Researcher: This site on a Hyphomicrobiales tail assembly chaperone mixes oily helical side chains with charged ones, so a minibinder must cover the former without stranding the latter away from water or a partner.

The target is: MLRLAPSSEPYWLDLLPGVRVRVRPVTVAMMLAAREAVSKVIRGEDRDDLDLRTNIALVGELARRAIIEWEGVGDADGVPVPATPETIDLLMTVWAAFDEFDSRYVIPALKRDAEKNASSSSPPGTSAGETNTAPPAA

The starting binder is: SKISELIRKAVEYAKNNNNPIEAKLYAREAYEIVKDDDDDDDEVFDLLADLFIYVRVIKVKNS

Modelled complex:
Amino acid sequence: MLRLAPSSEPYWLDLLPGVRVRVRPVTVAMMLAAREAVSKVIRGEDRDDLDLRTNIALVGELARRAIIEWEGVGDADGVPVPATPETIDLLMTVWAAFDEFDSRYVIPALKRDAEKNASSSSPPGTSAGETNTAPPAA
Amino acid sequence: SKISELIRKAVEYAKNNNNPIEAKLYAREAYEIVKDDDDDDDEVFDLLADLFIYVRVIKVKNS
Repeated sequence: MLRLAPSSEPYWLDLLPGVRVRVRPVTVAMMLAAREAVSKVIRGEDRDDLDLRTNIALVGELARRAIIEWEGVGDADGVPVPATPETIDLLMTVWAAFDEFDSRYVIPALKRDAEKNASSSSPPGTSAGETNTAPPAA
Repeated sequence: SKISELIRKAVEYAKNNNNPIEAKLYAREAYEIVKDDDDDDDEVFDLLADLFIYVRVIKVKNS
């Protein structure tokens, strides 16, 4: 299936039972901010767990910029709280929410960005629609 | 710089062979050289950031 008109409308992602976030599609500005967040981790003096810490920085930066609103998130008393950078950071500390956001939002955004940057560098064949004359699972 | 050339070559090699594991190893090696050399070249850190991001999604060629 070939789709030439990318959506700009926000949409909902289910993260946990009873928890969903409304996100905007990724933009170039968001990707630049995420790259800067990763660069800051790399520049830091801590050399341990670099893969993990760069992933956390990448996912967190995109989450803060992508999430517009949510449902099913409240304070300690169960009172709904709004999505703000601070409460989004708290949501991302919940492992299952982080992992689901990463796999459903971040990874696809990175794949789209990599395809733009790698338009001439798919070495063993073409990737222009090619990966999917075959079934996606394969 | 010579370090930035090394990083570019490592990325190019991994992409040409569709081998994200080798790209990760070269990225780790380049990172260690940069940190040991105390080089603050912004271009090098930008290349490293790109490499760590793209390693997550570098496609093994495959159809």

Modeller: Every structure and binding effect here comes from computation, not measurement. Each mutant carries replacements in the binder and is compared with the parent sequence, the best design up to that point.

Researcher: Is Lys24Arg, Phe45Met, Ala49Leu and Val57Met together expected to keep, gain or lose binding? On the target, Lys24 grazes Asp51, Phe45 covers Ile42 and Arg43, Ala49 meets Val38 and Ser39, and Val57 touches Ile107, Leu110 and Lys111.

Modeller: It is likely to lose a great deal. No reliable binding arrangement emerges. Leucine may crowd the alanine's space, but that replacement is not isolated.

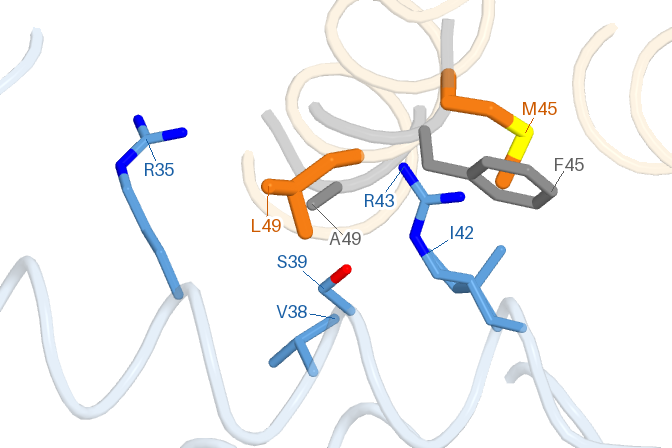
Ala49Leu and Phe45Met near target Val38, Ser39 and Ile42, with old side chains gray, new ones orange and target residues blue. Dashes in these pictures mark polar contacts in a single prediction; some don't hold up in repeat predictions, and the text doesn't count them.

Researcher: Binder Tyr31 and Phe52 both touch target Ile42 and Leu50, and Tyr31 also reaches Arg47. Where does Tyr31Phe with Phe52Tyr land?

Modeller: Below the parent sequence, by prediction. Tyr52 adds target Asp51 and Thr54, but Phe31 keeps only Arg47, and binder Lys35 loses its hydrogen bonds to the target backbone. Relocating the hydroxyl may unsettle helix 2.

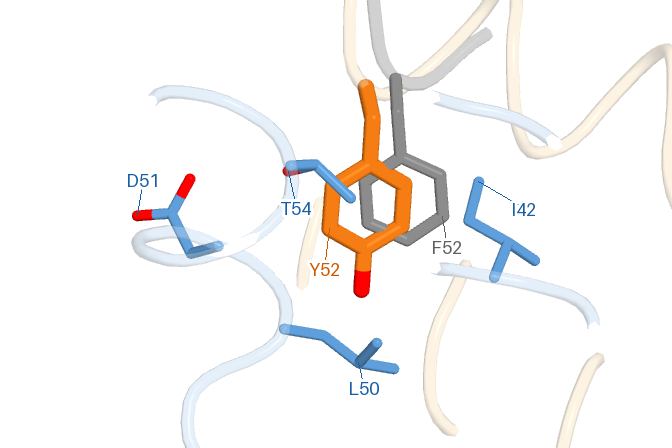
Phe52Tyr beside target Ile42, Leu50, Asp51 and Thr54.

Researcher: I only have budget for improvements. Does Phe45Leu alone qualify, replacing the ring against target Ile42 and Arg43?

Modeller: It doesn't; predicted binding goes down. Leucine keeps Arg43 but loses Ile42, suggesting that it lacks the ring's reach.

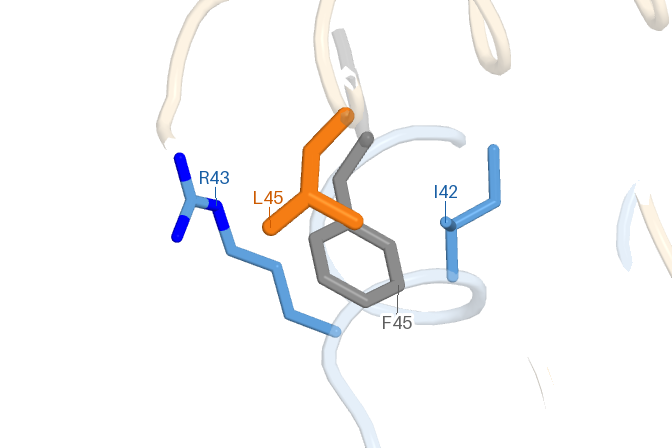
Phe45Leu by target Ile42 and Arg43, with the old binder overlaid on the new pose.

Researcher: Binder Ala27 and Lys61 have no steady target contact. Are Ala27Lys and Lys61Leu likely to reinforce the interaction?

Modeller: Yes, likely reinforced, and both enter the parent sequence. Lys27 on helix 2 forms a salt bridge with target Asp51, while Leu61 on helix 3 rests against target Lys111. Either could help, although some contacts disappear, including the hydrogen bond from binder Arg56 to Asn55.

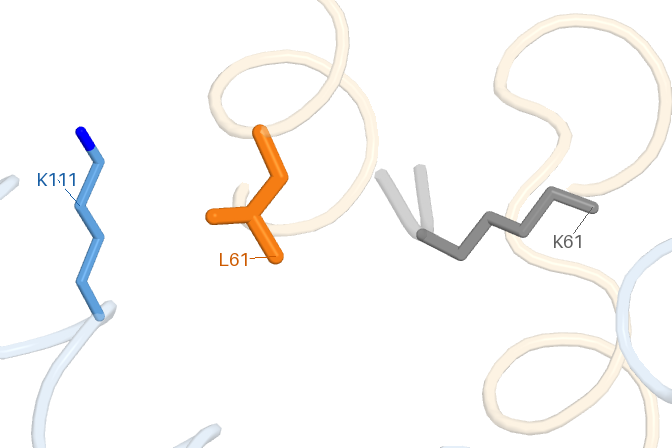
Lys61Leu by target Lys111, with the old binder overlaid on the new pose.

Researcher: Binder Val57 now touches only target Leu110. What's the binding verdict on Val57Leu?

Modeller: Favorable: stronger predicted binding, so it is carried forward. Leu57 reaches target Leu110 and Lys111, while binder Ile53 regains Leu110 and Arg56 recovers its hydrogen bond. The extra carbon probably helps seat helix 3.

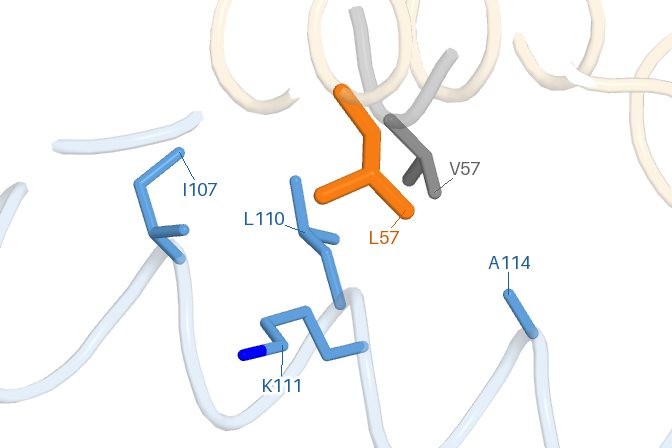
Val57Leu among target Ile107, Leu110, Lys111 and Ala114.

Researcher: What's the verdict on Tyr31Leu, Asp40Gln, Ala49Gly and Tyr54Phe? On the target, Tyr31 covers Ile42, Arg47 and Leu50, Asp40 pairs with Arg43, Ala49 meets Arg35, Val38 and Ser39, and Tyr54 touches Ala114.

Modeller: Unfavorable, with much weaker modelled binding. Leu31 keeps only Leu50, Gly49 scarcely reaches the target, and Gln40 and Phe54 have no steady partners. Lost packing, lost charge and glycine's flexibility in a helix could all contribute.

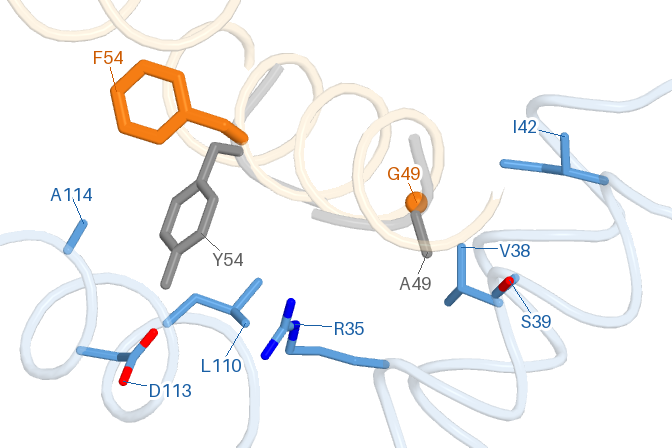
Ala49Gly and Tyr54Phe near target Val38, Ser39, Ile42 and Ala114.

Researcher: Should Lys27Tyr, Leu48Val, Asp50Ser and Leu57Val keep, gain or lose binding? Lys27 and Asp50 pair with target Asp51 and Arg35 respectively; Leu48 touches target Ile42, and Leu57 spans Leu110 and Lys111.

Modeller: They are likely to lose heavily, with no dependable complex predicted. Removing two salt bridges while shortening two hydrophobic side chains plausibly leaves too little grip.

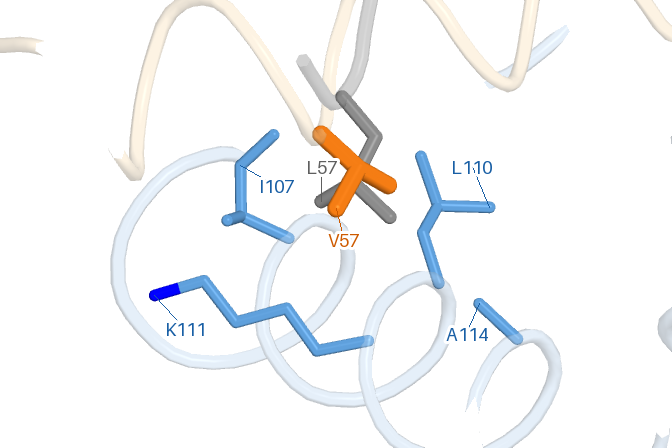
Leu57Val beside target Ile107, Leu110 and Lys111.

Researcher: Where does the mutant with Asn16Ile, Lys35Asp, Asp50Trp and Phe52Ser land? Asn16 has no steady partner, and Lys35 hydrogen-bonds to the backbone of target Ile42, Arg43 and Gly44. Asp50 pairs with target Arg35, while Phe52 covers Ile42, Leu50 and Thr54.

Modeller: Far below the parent sequence in predicted binding. Asp35 pairs with target Arg47 but cannot donate lysine's hydrogen bonds. Trp50 touches target Arg35 and Pro123, Ser52 makes only glancing contact, and Ile16 stays uninvolved. The new contacts apparently cannot repay the losses.

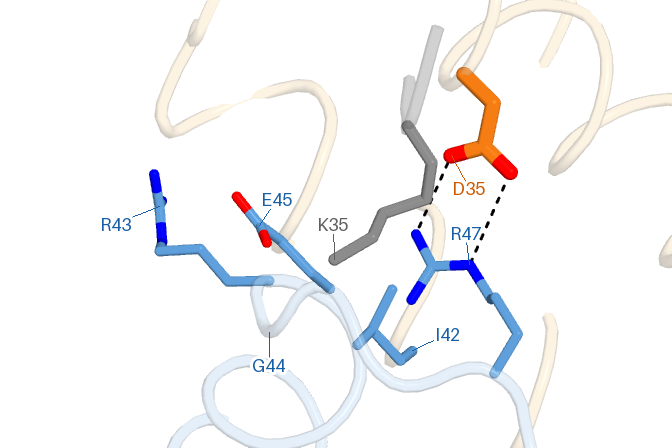
Lys35Asp near target Ile42, Arg43, Gly44 and Arg47.

Researcher: Does Asp50Pro with Leu57His qualify as an improvement? Asp50 holds target Arg35, and Leu57 lies against Leu110 and Lys111.

Modeller: It doesn't; computed binding falls sharply. Pro50 only brushes Arg35, His57 has no steady contact, and the binder shifts. Proline may distort helix 3, and polar histidine probably suits this patch poorly.

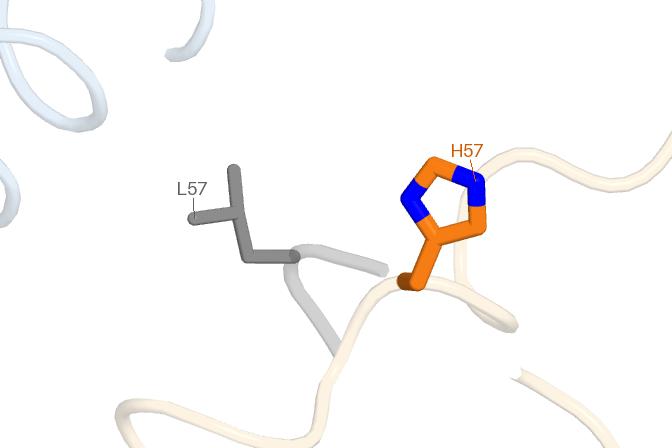
Leu57His, with the old binder overlaid on the new pose and no target residue close enough to draw.

Researcher: Binder Phe45 covers target Ile42 and Arg43, while Arg56 hydrogen-bonds to target Asn55 and pairs with Asp102. Would Phe45Leu with Arg56Gln reinforce the interaction?

Modeller: No, it is likely to be severely undermined. Leu45 loses Ile42, Gln56 merely touches Asn55, and the binder moves. Removing the positive charge probably compounds the cost of losing the ring.

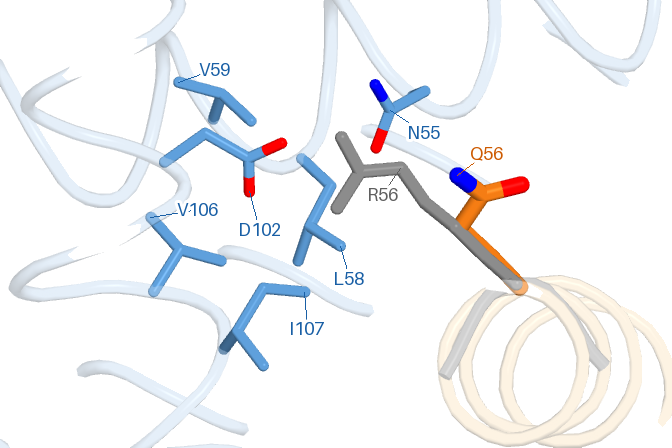
Arg56Gln near target Asn55, Leu58 and Asp102.

Researcher: What's the binding verdict on Asp40Tyr, Phe45Glu, Tyr54Leu and Arg56Leu? On the target, Asp40 pairs with Arg43, Phe45 covers Ile42 and Arg43, Tyr54 touches Ala114, and Arg56 holds Asn55 and Asp102.

Modeller: Unfavorable: far weaker predicted binding, and no trustworthy placement. Two salt bridges are given up, and putting a charge beside oily Ile42 may add to the penalty.

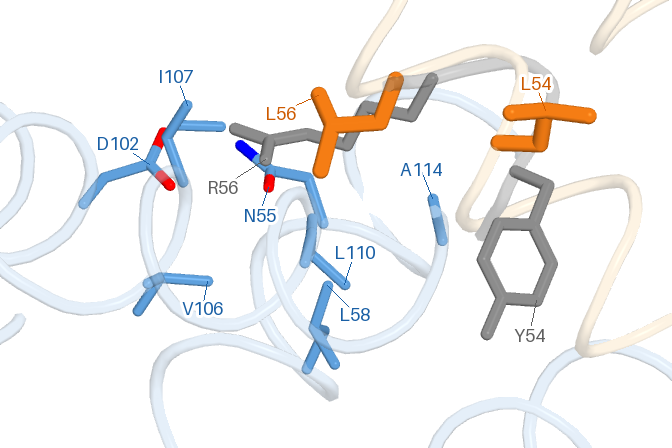
Arg56Leu and Tyr54Leu near target Asn55, Asp102, Leu110 and Ala114.

Researcher: And the verdict on Phe45Leu, Phe52Trp, Ile53Met and Leu57Ser? Both rings touch target Ile42; Ile53 meets target Arg35, Val38, Leu58 and Leu110, and Leu57 shares Leu110.

Modeller: Unfavorable, with binding expected to be much weaker. The complex is too uncertain to assign contacts, but reshaping four hydrophobic positions probably spoils the fit.

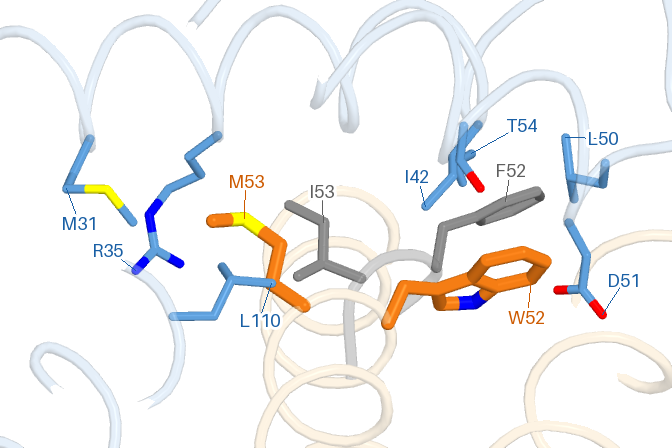
Phe52Trp and Ile53Met near target Arg35, Ile42, Leu50 and Leu110.

Researcher: Are Lys27Gln, Phe45Leu, Phe52Met and Val60Tyr expected to keep, gain or lose binding? Lys27 pairs with target Asp51, the rings share target Ile42, and Val60 touches target Ile107.

Modeller: A large loss is likely, and the binder finds no convincing position. Losing both rings and a salt bridge may explain it.

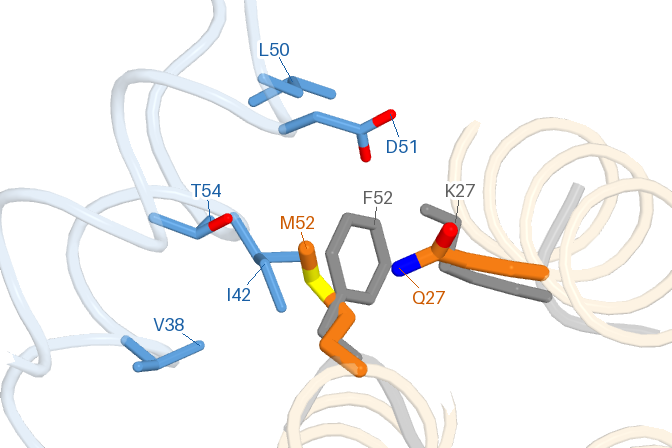
Phe52Met and Lys27Gln near target Ile42, Leu50 and Asp51.

Researcher: Where does the mutant with Lys2Arg, Asp46Trp, Tyr54Ala and Arg56Lys land? Lys2 has no steady partner, and Asp46 touches target Arg35 close to the like-charged Glu36. Tyr54 meets target Ala114, while Arg56 holds Asn55 and Asp102.

Modeller: Far above, by prediction, and all four join the parent sequence. Trp46 lies against target Leu32, Arg35 and Glu36, with a backbone hydrogen bond to Arg35. Lys56 keeps arginine's partners and adds target Leu58 and Leu110. Arg2 and Ala54 make no steady contact, binder Asp50 loses its salt bridge, and Leu61 leaves target Lys111. Trading charge repulsion for broad packing is a plausible reason, though no single replacement can take the credit.

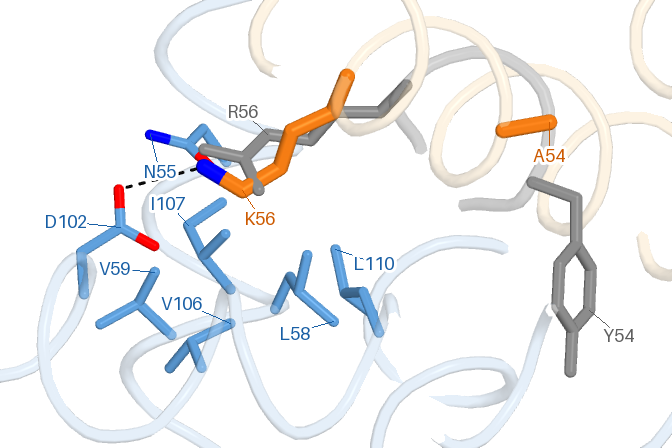
Arg56Lys and Tyr54Ala near target Asn55, Leu58, Asp102 and Leu110.

Researcher: Does Phe45Tyr earn a place in my budget? It adds a hydroxyl to the ring on target Ile42 and Arg43.

Modeller: It doesn't; predicted binding is flat, so Phe45 stays. Tyrosine keeps both contacts, suggesting that the ring does the work.

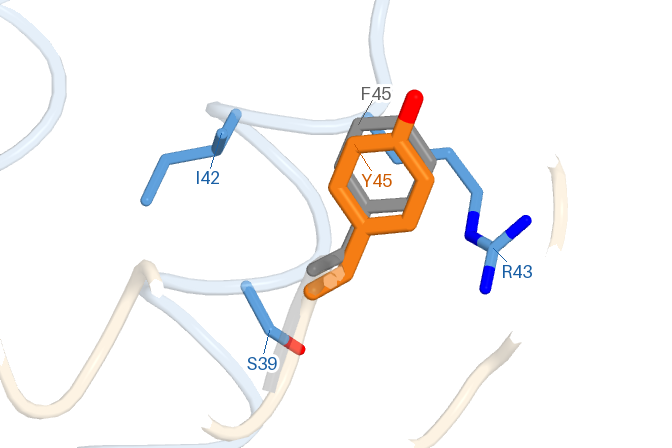
Phe45Tyr beside target Ser39, Ile42 and Arg43.

Researcher: Are Asp42Trp, Glu43Tyr, Leu47Tyr and Val60Tyr likely to reinforce the interaction? Binder Asp42 pairs with target Arg43, binder Glu43 has no steady partner, Leu47 grazes target Arg35, and Val60 touches target Ile107.

Modeller: No, likely undermined. Trp42 and Tyr43 reach target Pro135 and Thr131 respectively, Tyr47 remains peripheral, and Tyr60 keeps Ile107. The binder shifts, and losing the salt bridge and backbone bonds from Lys35 may outweigh the additions.

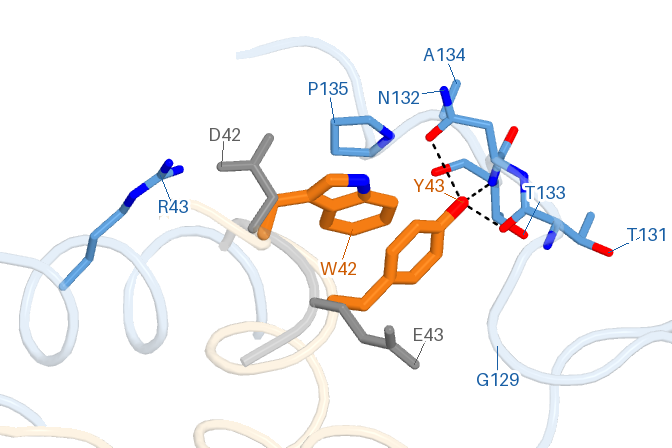
Asp42Trp and Glu43Tyr near target Arg43, Thr131 and Pro135.

Researcher: Binder Leu48 rests on target Ile42. What's the binding verdict on Leu48Trp?

Modeller: Unfavorable: much weaker computed binding. Tryptophan still touches Ile42, but the binder moves, its Tyr31 leaves Ile42, and its Lys35 loses backbone bonds. The bulky ring probably wedges these neighbors away.

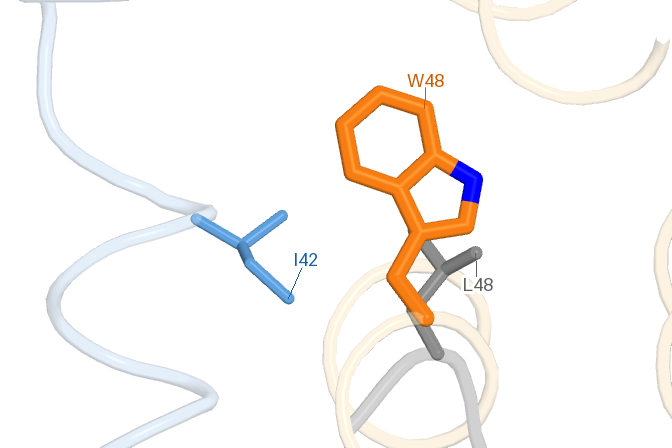
Leu48Trp beside target Ile42.

Researcher: What's the verdict on Lys27Tyr, Lys35Tyr, Leu47Val and Leu57Glu? On the target, Lys27 holds Asp51, Lys35 binds the backbone around Arg43, Leu47 grazes Arg35, and Leu57 covers Leu110 and Lys111.

Modeller: Unfavorable, with far weaker predicted binding and no reliable arrangement. Tyrosines cannot supply the lysines' charge, and glutamate is probably a poor partner for Leu110.

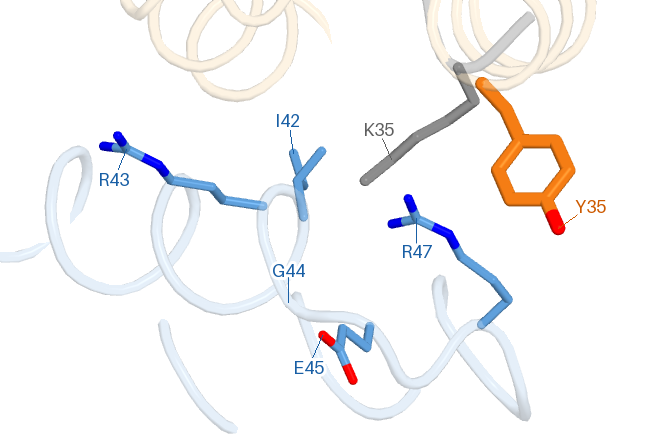
Lys35Tyr near target Ile42, Arg43, Gly44 and Arg47.

Researcher: Should Glu22Arg with Phe45Tyr keep, gain or lose binding? Glu22 has no steady partner, and Phe45 covers target Ile42 and Arg43.

Modeller: It is likely to keep it, and the parent sequence stands. Arg22 finds no partner and Tyr45 preserves both contacts, so the interface apparently changes little.

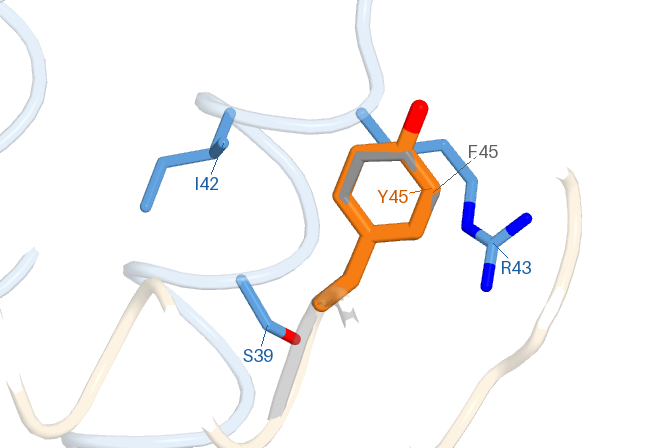
Phe45Tyr with target Ser39, Ile42 and Arg43.

Researcher: Which design is best overall?

Modeller: The one carrying Lys2Arg, Ala27Lys, Asp46Trp, Tyr54Ala, Arg56Lys, Val57Leu and Lys61Leu. It is predicted to bind far better than the start, with a confidently modelled interface.

Its sequence is: SRISELIRKAVEYAKNNNNPIEAKLYKREAYEIVKDDDDDDDEVFWLLADLFIAVKLIKVLNS

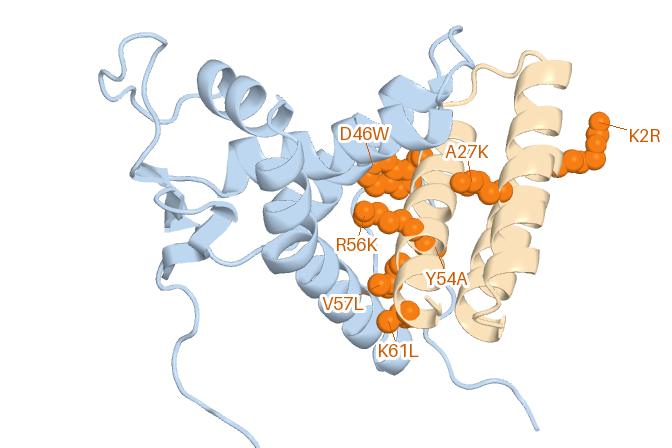
The whole final complex, with the target pale blue, the binder pale orange and side chains that differ from the start as orange spheres.

Researcher: What does this target want from a binder?

Modeller: The predictions favor a hydrophobic collar around target Ile42, formed by binder Tyr31, Leu48, Phe52 and either phenylalanine or tyrosine at 45. Small Ala49 and branched Ile53 continue that face, and leucine outperforms valine at 57, against target Leu110 and Lys111.

Around this they favor matched polar groups: binder Lys27 for target Asp51, Lys35 for the backbone around Arg43, Asp40 and Asp42 for Arg43, and a positive residue at 56 for Asn55 and Asp102. Tryptophan at 46 appears to suit the surface by target Leu32 and Glu36, although it, Lys27 and Lys56 are supported only in combination with other replacements.

The clearest things to avoid are leucine at 45 and tryptophan at 48. Less directly, the predictions argue against proline or glycine within helix 3, polar residues on its hydrophobic face, and replacements that pull Lys35 off the target backbone.